# Antibody Fv variants against an antibiotic biosynthesis monooxygenase

The target is an antibiotic biosynthesis monooxygenase from a Caldilineaceae bacterium.

Target sequence: MTIMNRRVFHIQPGEMPKALELLNEVGPKINFPGPCRVYHTLTGEFDRIIIEYEFADLAAYEAFWEEWSTTHAAEFMPRWRTVSLPGGSNELFVKDIEL

Starting Fv, with heavy chain (HC) and light chain (LC) each numbered sequentially: VH: QVQLQQSDAELVKPGASVKISCKASGYTNDDLSFHWAKQKPEQGLEWIGYILPFFGLIKYNEKFKGKATLTADKSSSTAYMQLNSLTSEDSAVYFCKRSAVGHWGQGTTLTVSS VL: DIQMTQSPASLSVSVGETVTITCRASENIGNGLAWYQQKQGKSPQLLVYAASKLADGVPSRFSGSGSGTQYSLKINSLQSEDFGSYYCQHLSYEQYTFGGGTRLEIK

Co-folded model of the target and the binder:
Amino acid sequence: MTIMNRRVFHIQPGEMPKALELLNEVGPKINFPGPCRVYHTLTGEFDRIIIEYEFADLAAYEAFWEEWSTTHAAEFMPRWRTVSLPGGSNELFVKDIEL
Amino acid sequence: QVQLQQSDAELVKPGASVKISCKASGYTNDDLSFHWAKQKPEQGLEWIGYILPFFGLIKYNEKFKGKATLTADKSSSTAYMQLNSLTSEDSAVYFCKRSAVGHWGQGTTLTVSS
Amino acid sequence: DIQMTQSPASLSVSVGETVTITCRASENIGNGLAWYQQKQGKSPQLLVYAASKLADGVPSRFSGSGSGTQYSLKINSLQSEDFGSYYCQHLSYEQYTFGGGTRLEIK
């Protein structure tokens, strides 16, 4: 049962270039167990980054975020808070069909 | 340092209910599951179910539907398992575990005696 | 549901020997397998996750391998503290089934 985790982040106005630069710096250091896709808003509500993570199952989801918390979060999160705002969302989906 | 502290051993009569607690501390993630498992004396482990409090998701092993009820209090990082209509077959050690591949609690021994 | 067949059920060995414990899944579970050690009277402890990743603090004499339907836990140069019970658990398809266990005893 493939899981997709969608995380939406609100970015401080004017900080989108720095936020994307930080993700480009840190992303290559992370051992993603599946595809990871990063988007930012083109239309609609402004200043959002959307990250979509794919996992083989819920256990892989949990193992990844546990490793993130112990390996990367302490360095990354303080820097992320300089460009982000509180709020956003964290959702899980089942990936049923790939056409 | 991560810790899971389970409630104390219980001695109860057949037909009663019991509620076992599992308190997590030292975790930085609040969106991970609590899993529960049963182990009868000198026997193997049996998965009961999980609760994923942040997402409001609960999954049971079909064998334990109606026997076990999983709840959680996100603000205290505590999960609960209630076992209903107890029989001698429910006498076992019950473990909680934080995350699917995380740390285990110390176990809670349940003895159902007439 | 996916069945887990763990073997052997028990094993009598001496300190210094190399031991292999196996788990077979009835269907492909990919990397969705964990190994636990349980000493008598204690809670289980994680040894290996994602089939082959060693948990923090676990001695390097432990290793996990396998994919698909066949998985192994290997213990090189057995130490006296390694005796106890071992369990695999698959973590796929929202089924968190344990293997039947392997009791590792001093010969």

All structures and binding outcomes described here come from computation, not measurement.

## 1. HC Asp31Leu/HC Ile58Thr/LC Tyr93Leu

With these three swaps in place, the mutant is predicted to underperform the starting design. In CDR-H1, Asp31 forms a salt bridge with target Arg7 and hydrogen bonds to target Tyr61 and Asn90. Leucine has no polar side-chain atoms and keeps only a backbone hydrogen bond to Tyr61. HC position 58 makes no lasting contact with either side chain, and LC position 93 loses a faint touch on target Met1. The polar losses are the most visible change, but the decline cannot be assigned to any one swap.

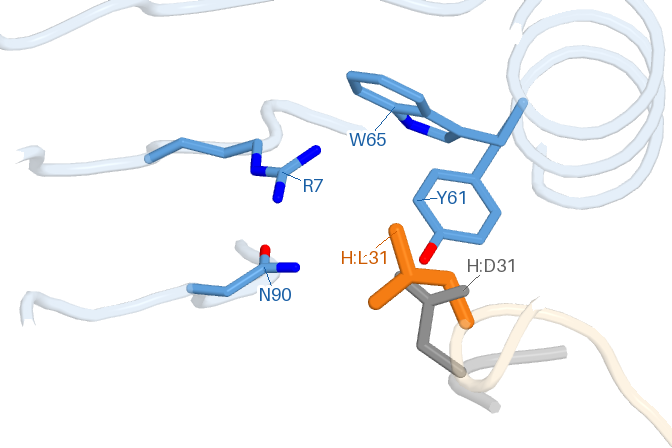
HC Asp31Leu, with the old side chain in gray, the new one in orange and target Arg7, Tyr61, Trp65 and Asn90 in blue. In every panel, a dashed line is a polar contact in that particular model; the discussion ignores those that don't recur across predictions.

## 2. HC Asn29Val

Predicted binding after HC Asn29Val is on par with that of the starting design. This CDR-H1 asparagine hydrogen bonds to Ser69 and the backbone of Trp65, both in a target helix. Valine gives up those bonds and simply rests against Ser69. They may be worth little, as is common when water can supply equivalent partners. Asn29 stays.

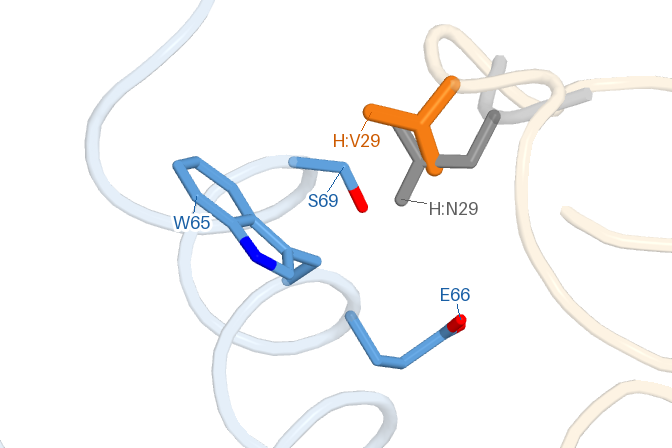
HC Asn29Val beside target Trp65, Glu66 and Ser69.

## 3. LC Leu91Met

With LC Leu91Met, computed binding stays put. Leucine and methionine are hydrophobic residues of similar size, and either lies against target Ala59 from this CDR-L3 position. A hydrogen bond appears elsewhere, between HC Ser99 and target Glu66, without a net benefit. The starting design remains the best design so far.

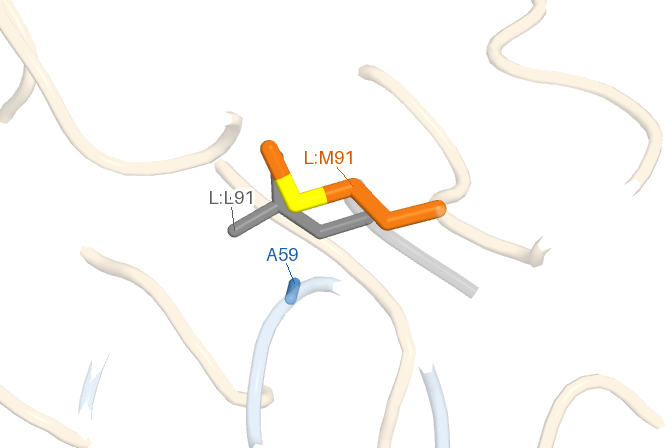
LC Leu91Met beside target Ala59.

## 4. HC Leu52Phe

Benchmarked against the starting design, the HC Leu52Phe mutant ranks far higher for predicted binding. From CDR-H2, leucine reaches only target Leu58. Phenylalanine keeps that contact and extends along the helix to Tyr61 and Glu62. The broader, flat ring probably covers surface that leucine leaves open, including the nonpolar stem of the glutamate. This mutant becomes the best design so far.

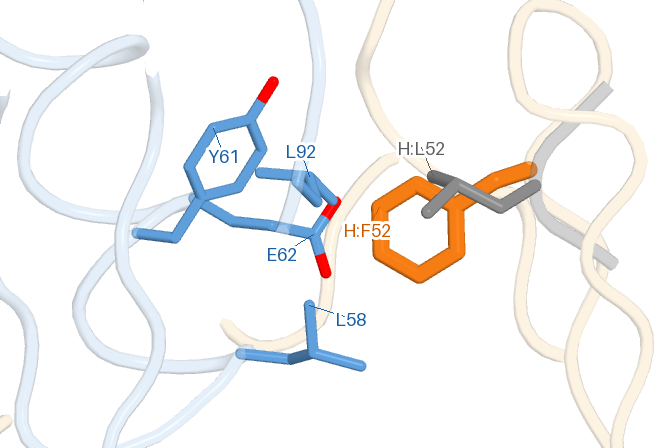
HC Leu52Phe among target Leu58, Tyr61, Glu62 and Leu92.

## 5. HC Asp31Val

The HC Asp31Val swap is predicted to be neutral for binding. The salt bridge to target Arg7 and the hydrogen bond to Asn90 disappear, while the backbone bond to Tyr61 survives. A carboxylate must shed water to pair at an interface, and that cost may cancel what it earns here. The result also suggests that losing these contacts does not by itself explain the first mutant. Asp31 is retained for now.

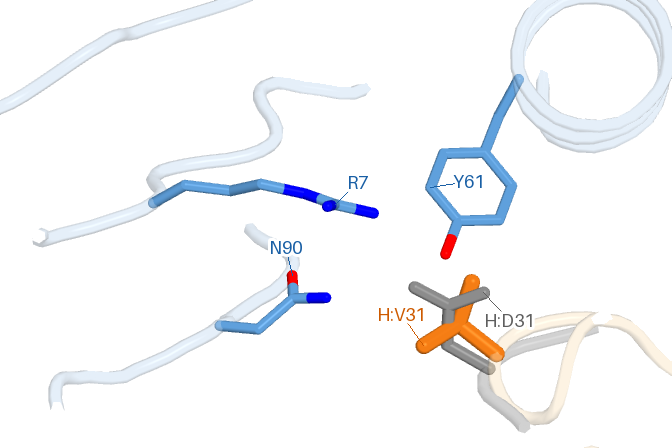
HC Asp31Val near target Arg7, Tyr61 and Asn90.

## 6. HC Ser33Lys

When HC Ser33Lys is applied, binding is expected to weaken sharply. Ser33, in CDR-H1, hydrogen bonds to target Glu62 through both its backbone and its hydroxyl. Lysine might seem a natural partner for glutamate, but the mutant yields no reliable bound structure. A plausible inference is that the long side chain cannot fit where serine sits, whatever its charge. The swap is dropped.

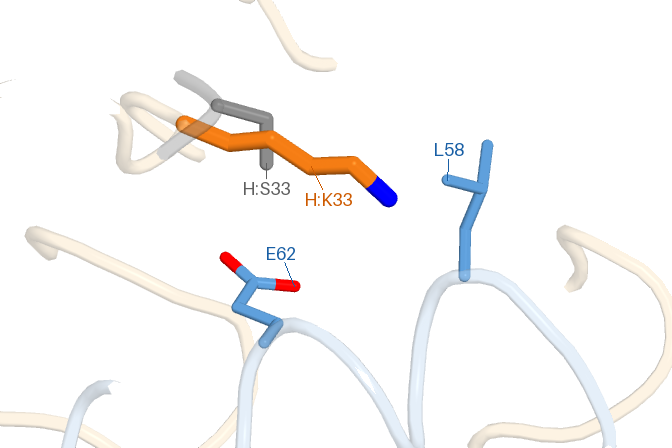
HC Ser33Lys near target Leu58 and Glu62.

## 7. LC Gln95Thr

With LC Gln95Thr in place, the mutant is predicted to outbind the best design so far. Neither residue makes sustained contact with the target from this CDR-L3 position. Nearby, however, LC Ser92 gains a backbone-to-backbone hydrogen bond with target Met1, while HC Phe52 loses its contact with target Tyr61. The effect is presumably indirect, with the shorter, branched threonine perhaps adjusting the loop's shape. Thr95 is carried forward alongside HC Phe52.

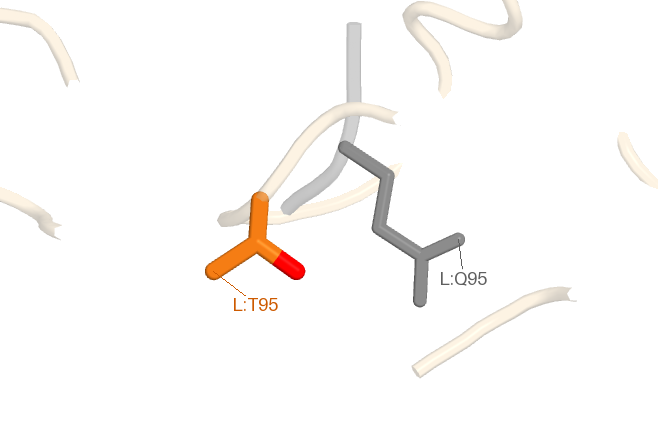
LC Gln95Thr, with no target residue near enough to be drawn.

## 8. HC Asp31Leu/Phe55Ile/Ser99Asn

Predicted binding after HC Asp31Leu/Phe55Ile/Ser99Asn is far worse than that of the best design so far, and no dependable complex emerges. Besides the polar contacts of Asp31, the swaps disturb two other sites. Phe55, in CDR-H2, lies across target Tyr61 and the strand residues Asn90, Glu91 and Leu92. Ser99, in CDR-H3, sits against target Glu62 and hydrogen bonds to Glu66. Isoleucine lacks the ring's reach and asparagine is bulkier than serine, but their effects cannot be separated. None of the swaps is kept.

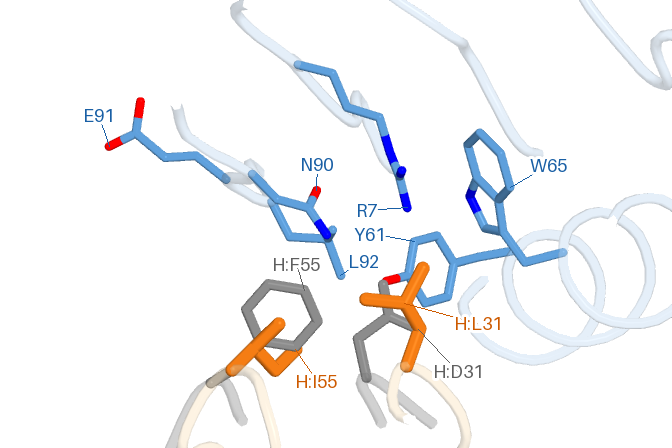
HC Asp31Leu and Phe55Ile, with target Arg7, Tyr61, Trp65, Asn90, Glu91 and Leu92.

## 9. HC Asp31Val/LC Tyr93Gly/LC Glu94Leu

With this trio of swaps, computed binding goes up. HC Val31 again keeps only the backbone bond to target Tyr61. In CDR-L3, Gly93 grazes target Met1 as tyrosine does, and Leu94 takes over the glutamate's contact with Met1. Leucine is a better chemical match for methionine, and glycine may let the loop relax. Since Asp31Val alone is neutral in an earlier background, the LC pair is the likelier source of the gain, although neither is tested singly. All three swaps enter the best design so far.

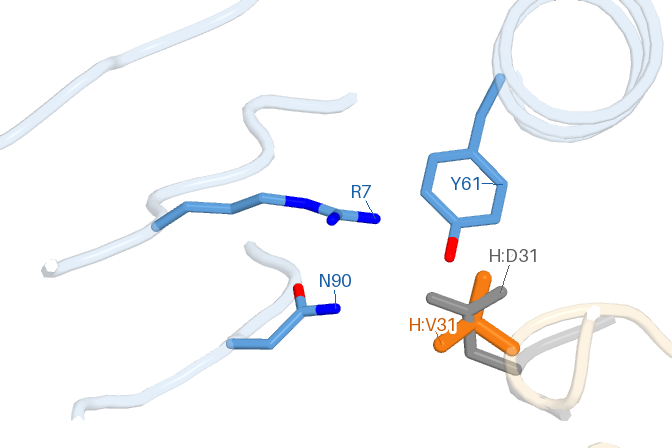
HC Asp31Val, shown with target Arg7, Tyr61 and Asn90.

## 10. HC Phe55Asn

Benchmarked against the best design so far, the HC Phe55Asn mutant ranks far lower for predicted binding. The small, polar asparagine holds none of the ring's contacts with target Tyr61, Asn90, Glu91 and Leu92. HC Val31 picks up target Trp65 and Asn90, and HC Phe54 reaches Leu92, but these do not compensate. The bond from LC Ser92 to target Met1 is also lost. A large nonpolar face spanning helix and strand seems to matter here, and Phe55 stays.

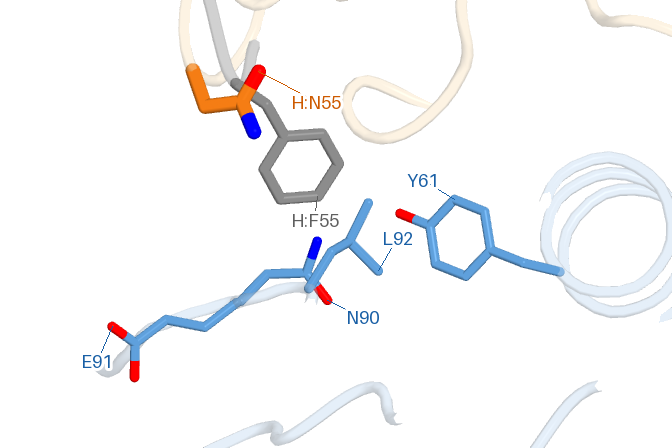
HC Phe55Asn opposite target Tyr61, Asn90, Glu91 and Leu92.

## 11. HC Phe52Pro

The HC Phe52Pro swap is predicted to hurt binding severely. Phenylalanine at this stage covers target Leu58 and Glu62, whereas the proline mutant cannot be placed on the target with confidence. Proline offers much less surface and constrains the backbone, so it may both vacate the site and distort CDR-H2. Phenylalanine remains the favored residue of the three tried here.

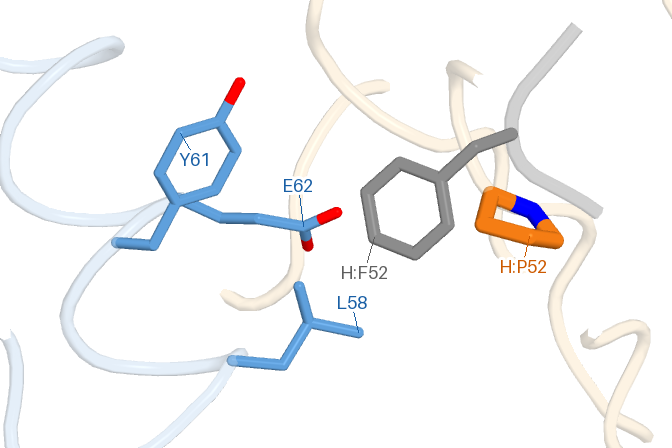
HC Phe52Pro next to target Leu58, Tyr61 and Glu62.

## 12. LC Tyr49Asp

When LC Tyr49Asp is applied, binding is expected to weaken. Tyr49 is a framework residue, yet it leans on target Ala63, a contact aspartate does not maintain. HC Val101 also loses Ala63, and the bond between LC Ser92 and target Met1 disappears. The ring may support a small nonpolar patch, and a negative charge is probably unwelcome near a helix bearing Glu62 and Glu66. Tyr49 is kept.

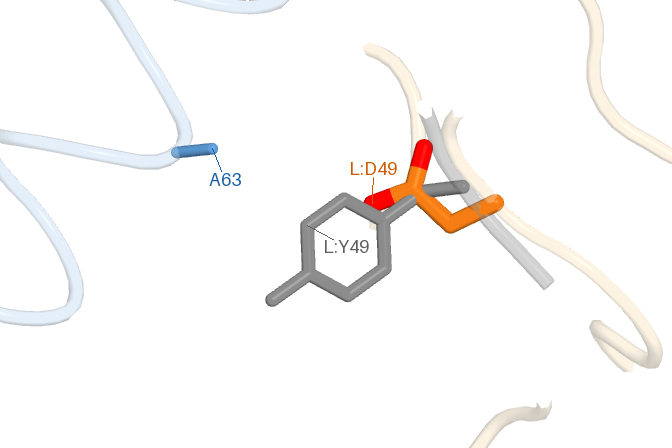
LC Tyr49Asp beside target Ala63.

## 13. HC Ser99Arg/LC Gly32Asp/LC Tyr49Asp

With these swaps in place, the mutant is predicted to fall far short of the best design so far. HC Arg99 lies against target Glu62 and Glu66 but forms no salt bridge and lacks the serine's hydrogen bond. In CDR-L1, Gly32 only brushes target Asp57, and aspartate there brings like charges together. LC Asp49 again gives up target Ala63.

Elsewhere, HC Val101, LC Leu91 and LC Ser92 lose target Ala63, Ala59 and Met1, respectively, while HC Phe52 gains Tyr61 and LC Leu94 gains Leu58. The decline exceeds that of Tyr49Asp alone, suggesting that at least one other swap adds harm. The mutant is set aside.

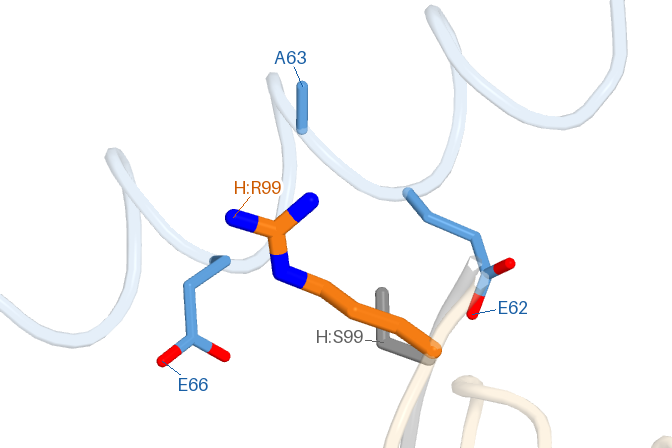
HC Ser99Arg near target Glu62, Ala63 and Glu66.

## 14. HC Asn29Ser

Predicted binding after HC Asn29Ser is level with that of the best design so far. Serine loses the hydrogen bonds to target Trp65 and Ser69 and only skims the latter, while HC Val31 gains contact with Trp65. As with valine at position 29, those bonds appear dispensable. With no gain, Asn29 remains.

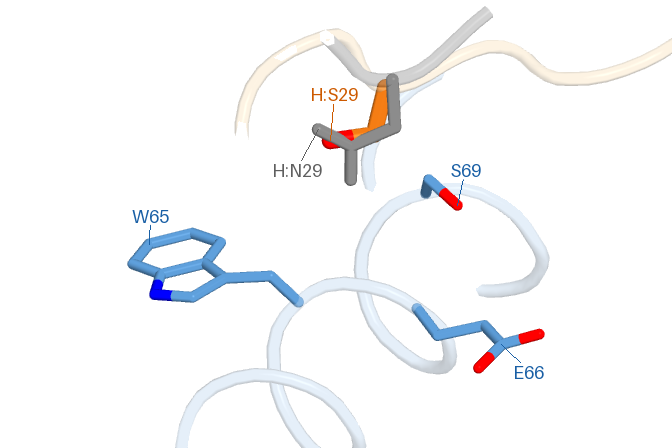
HC Asn29Ser alongside target Trp65, Glu66 and Ser69.

## 15. HC Leu57Ile

With HC Leu57Ile, computed binding goes down. This CDR-H2 leucine makes only glancing contact with target Leu58, and isoleucine makes none that lasts. So small a loss hardly explains the result, though branching closer to the backbone could disturb the loop. Leu57 is retained.

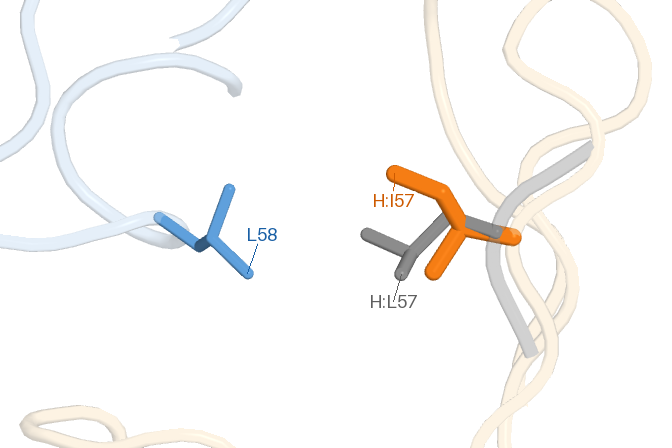
HC Leu57Ile near target Leu58.

## The final design

The best design overall is the ninth mutant, carrying HC Asp31Val/Leu52Phe and LC Tyr93Gly/Glu94Leu/Gln95Thr. Its interface is modelled with confidence, and its predicted binding is far better than that of the starting design.

Final sequence: VH: QVQLQQSDAELVKPGASVKISCKASGYTNDVLSFHWAKQKPEQGLEWIGYIFPFFGLIKYNEKFKGKATLTADKSSSTAYMQLNSLTSEDSAVYFCKRSAVGHWGQGTTLTVSS VL: DIQMTQSPASLSVSVGETVTITCRASENIGNGLAWYQQKQGKSPQLLVYAASKLADGVPSRFSGSGSGTQYSLKINSLQSEDFGSYYCQHLSGLTYTFGGGTRLEIK

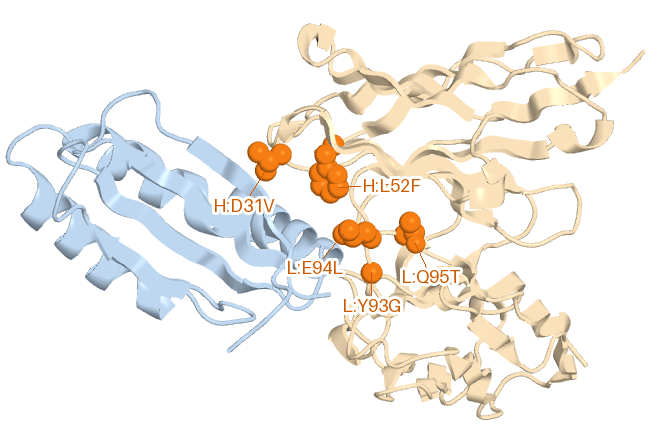
The whole final complex, with the target in pale blue, the binder in pale orange and side chains that differ from the start as orange spheres.

## What this target wants from a binder

The predictions favor aromatic cover from CDR-H2, with phenylalanine at HC 52 over target Leu58 and Glu62, and at HC 55 between Tyr61 and the Asn90–Leu92 strand. They favor a small serine at HC 33, which joins the backbone of HC Ala100 in hydrogen bonding to target Glu62. Serine is also retained at HC 99, bonding to target Glu66, although its replacements appear only in combinations.

Target Ala59 and Ala63 suit nonpolar partners, with leucine or methionine at LC 91 and tyrosine at LC 49. Near target Met1, the preferred CDR-L3 combines Gly93, Leu94 and Thr95. HC 29 tolerates valine or serine, and HC 31 accepts valine in place of its salt bridge.

The predictions argue against shrinking either key phenylalanine, putting lysine at HC 33 or replacing HC Leu57 with isoleucine. They also disfavor aspartate at LC 49 and, less certainly, near target Asp57. On this acidic surface, fit and nonpolar coverage appear to count for more than added positive charge.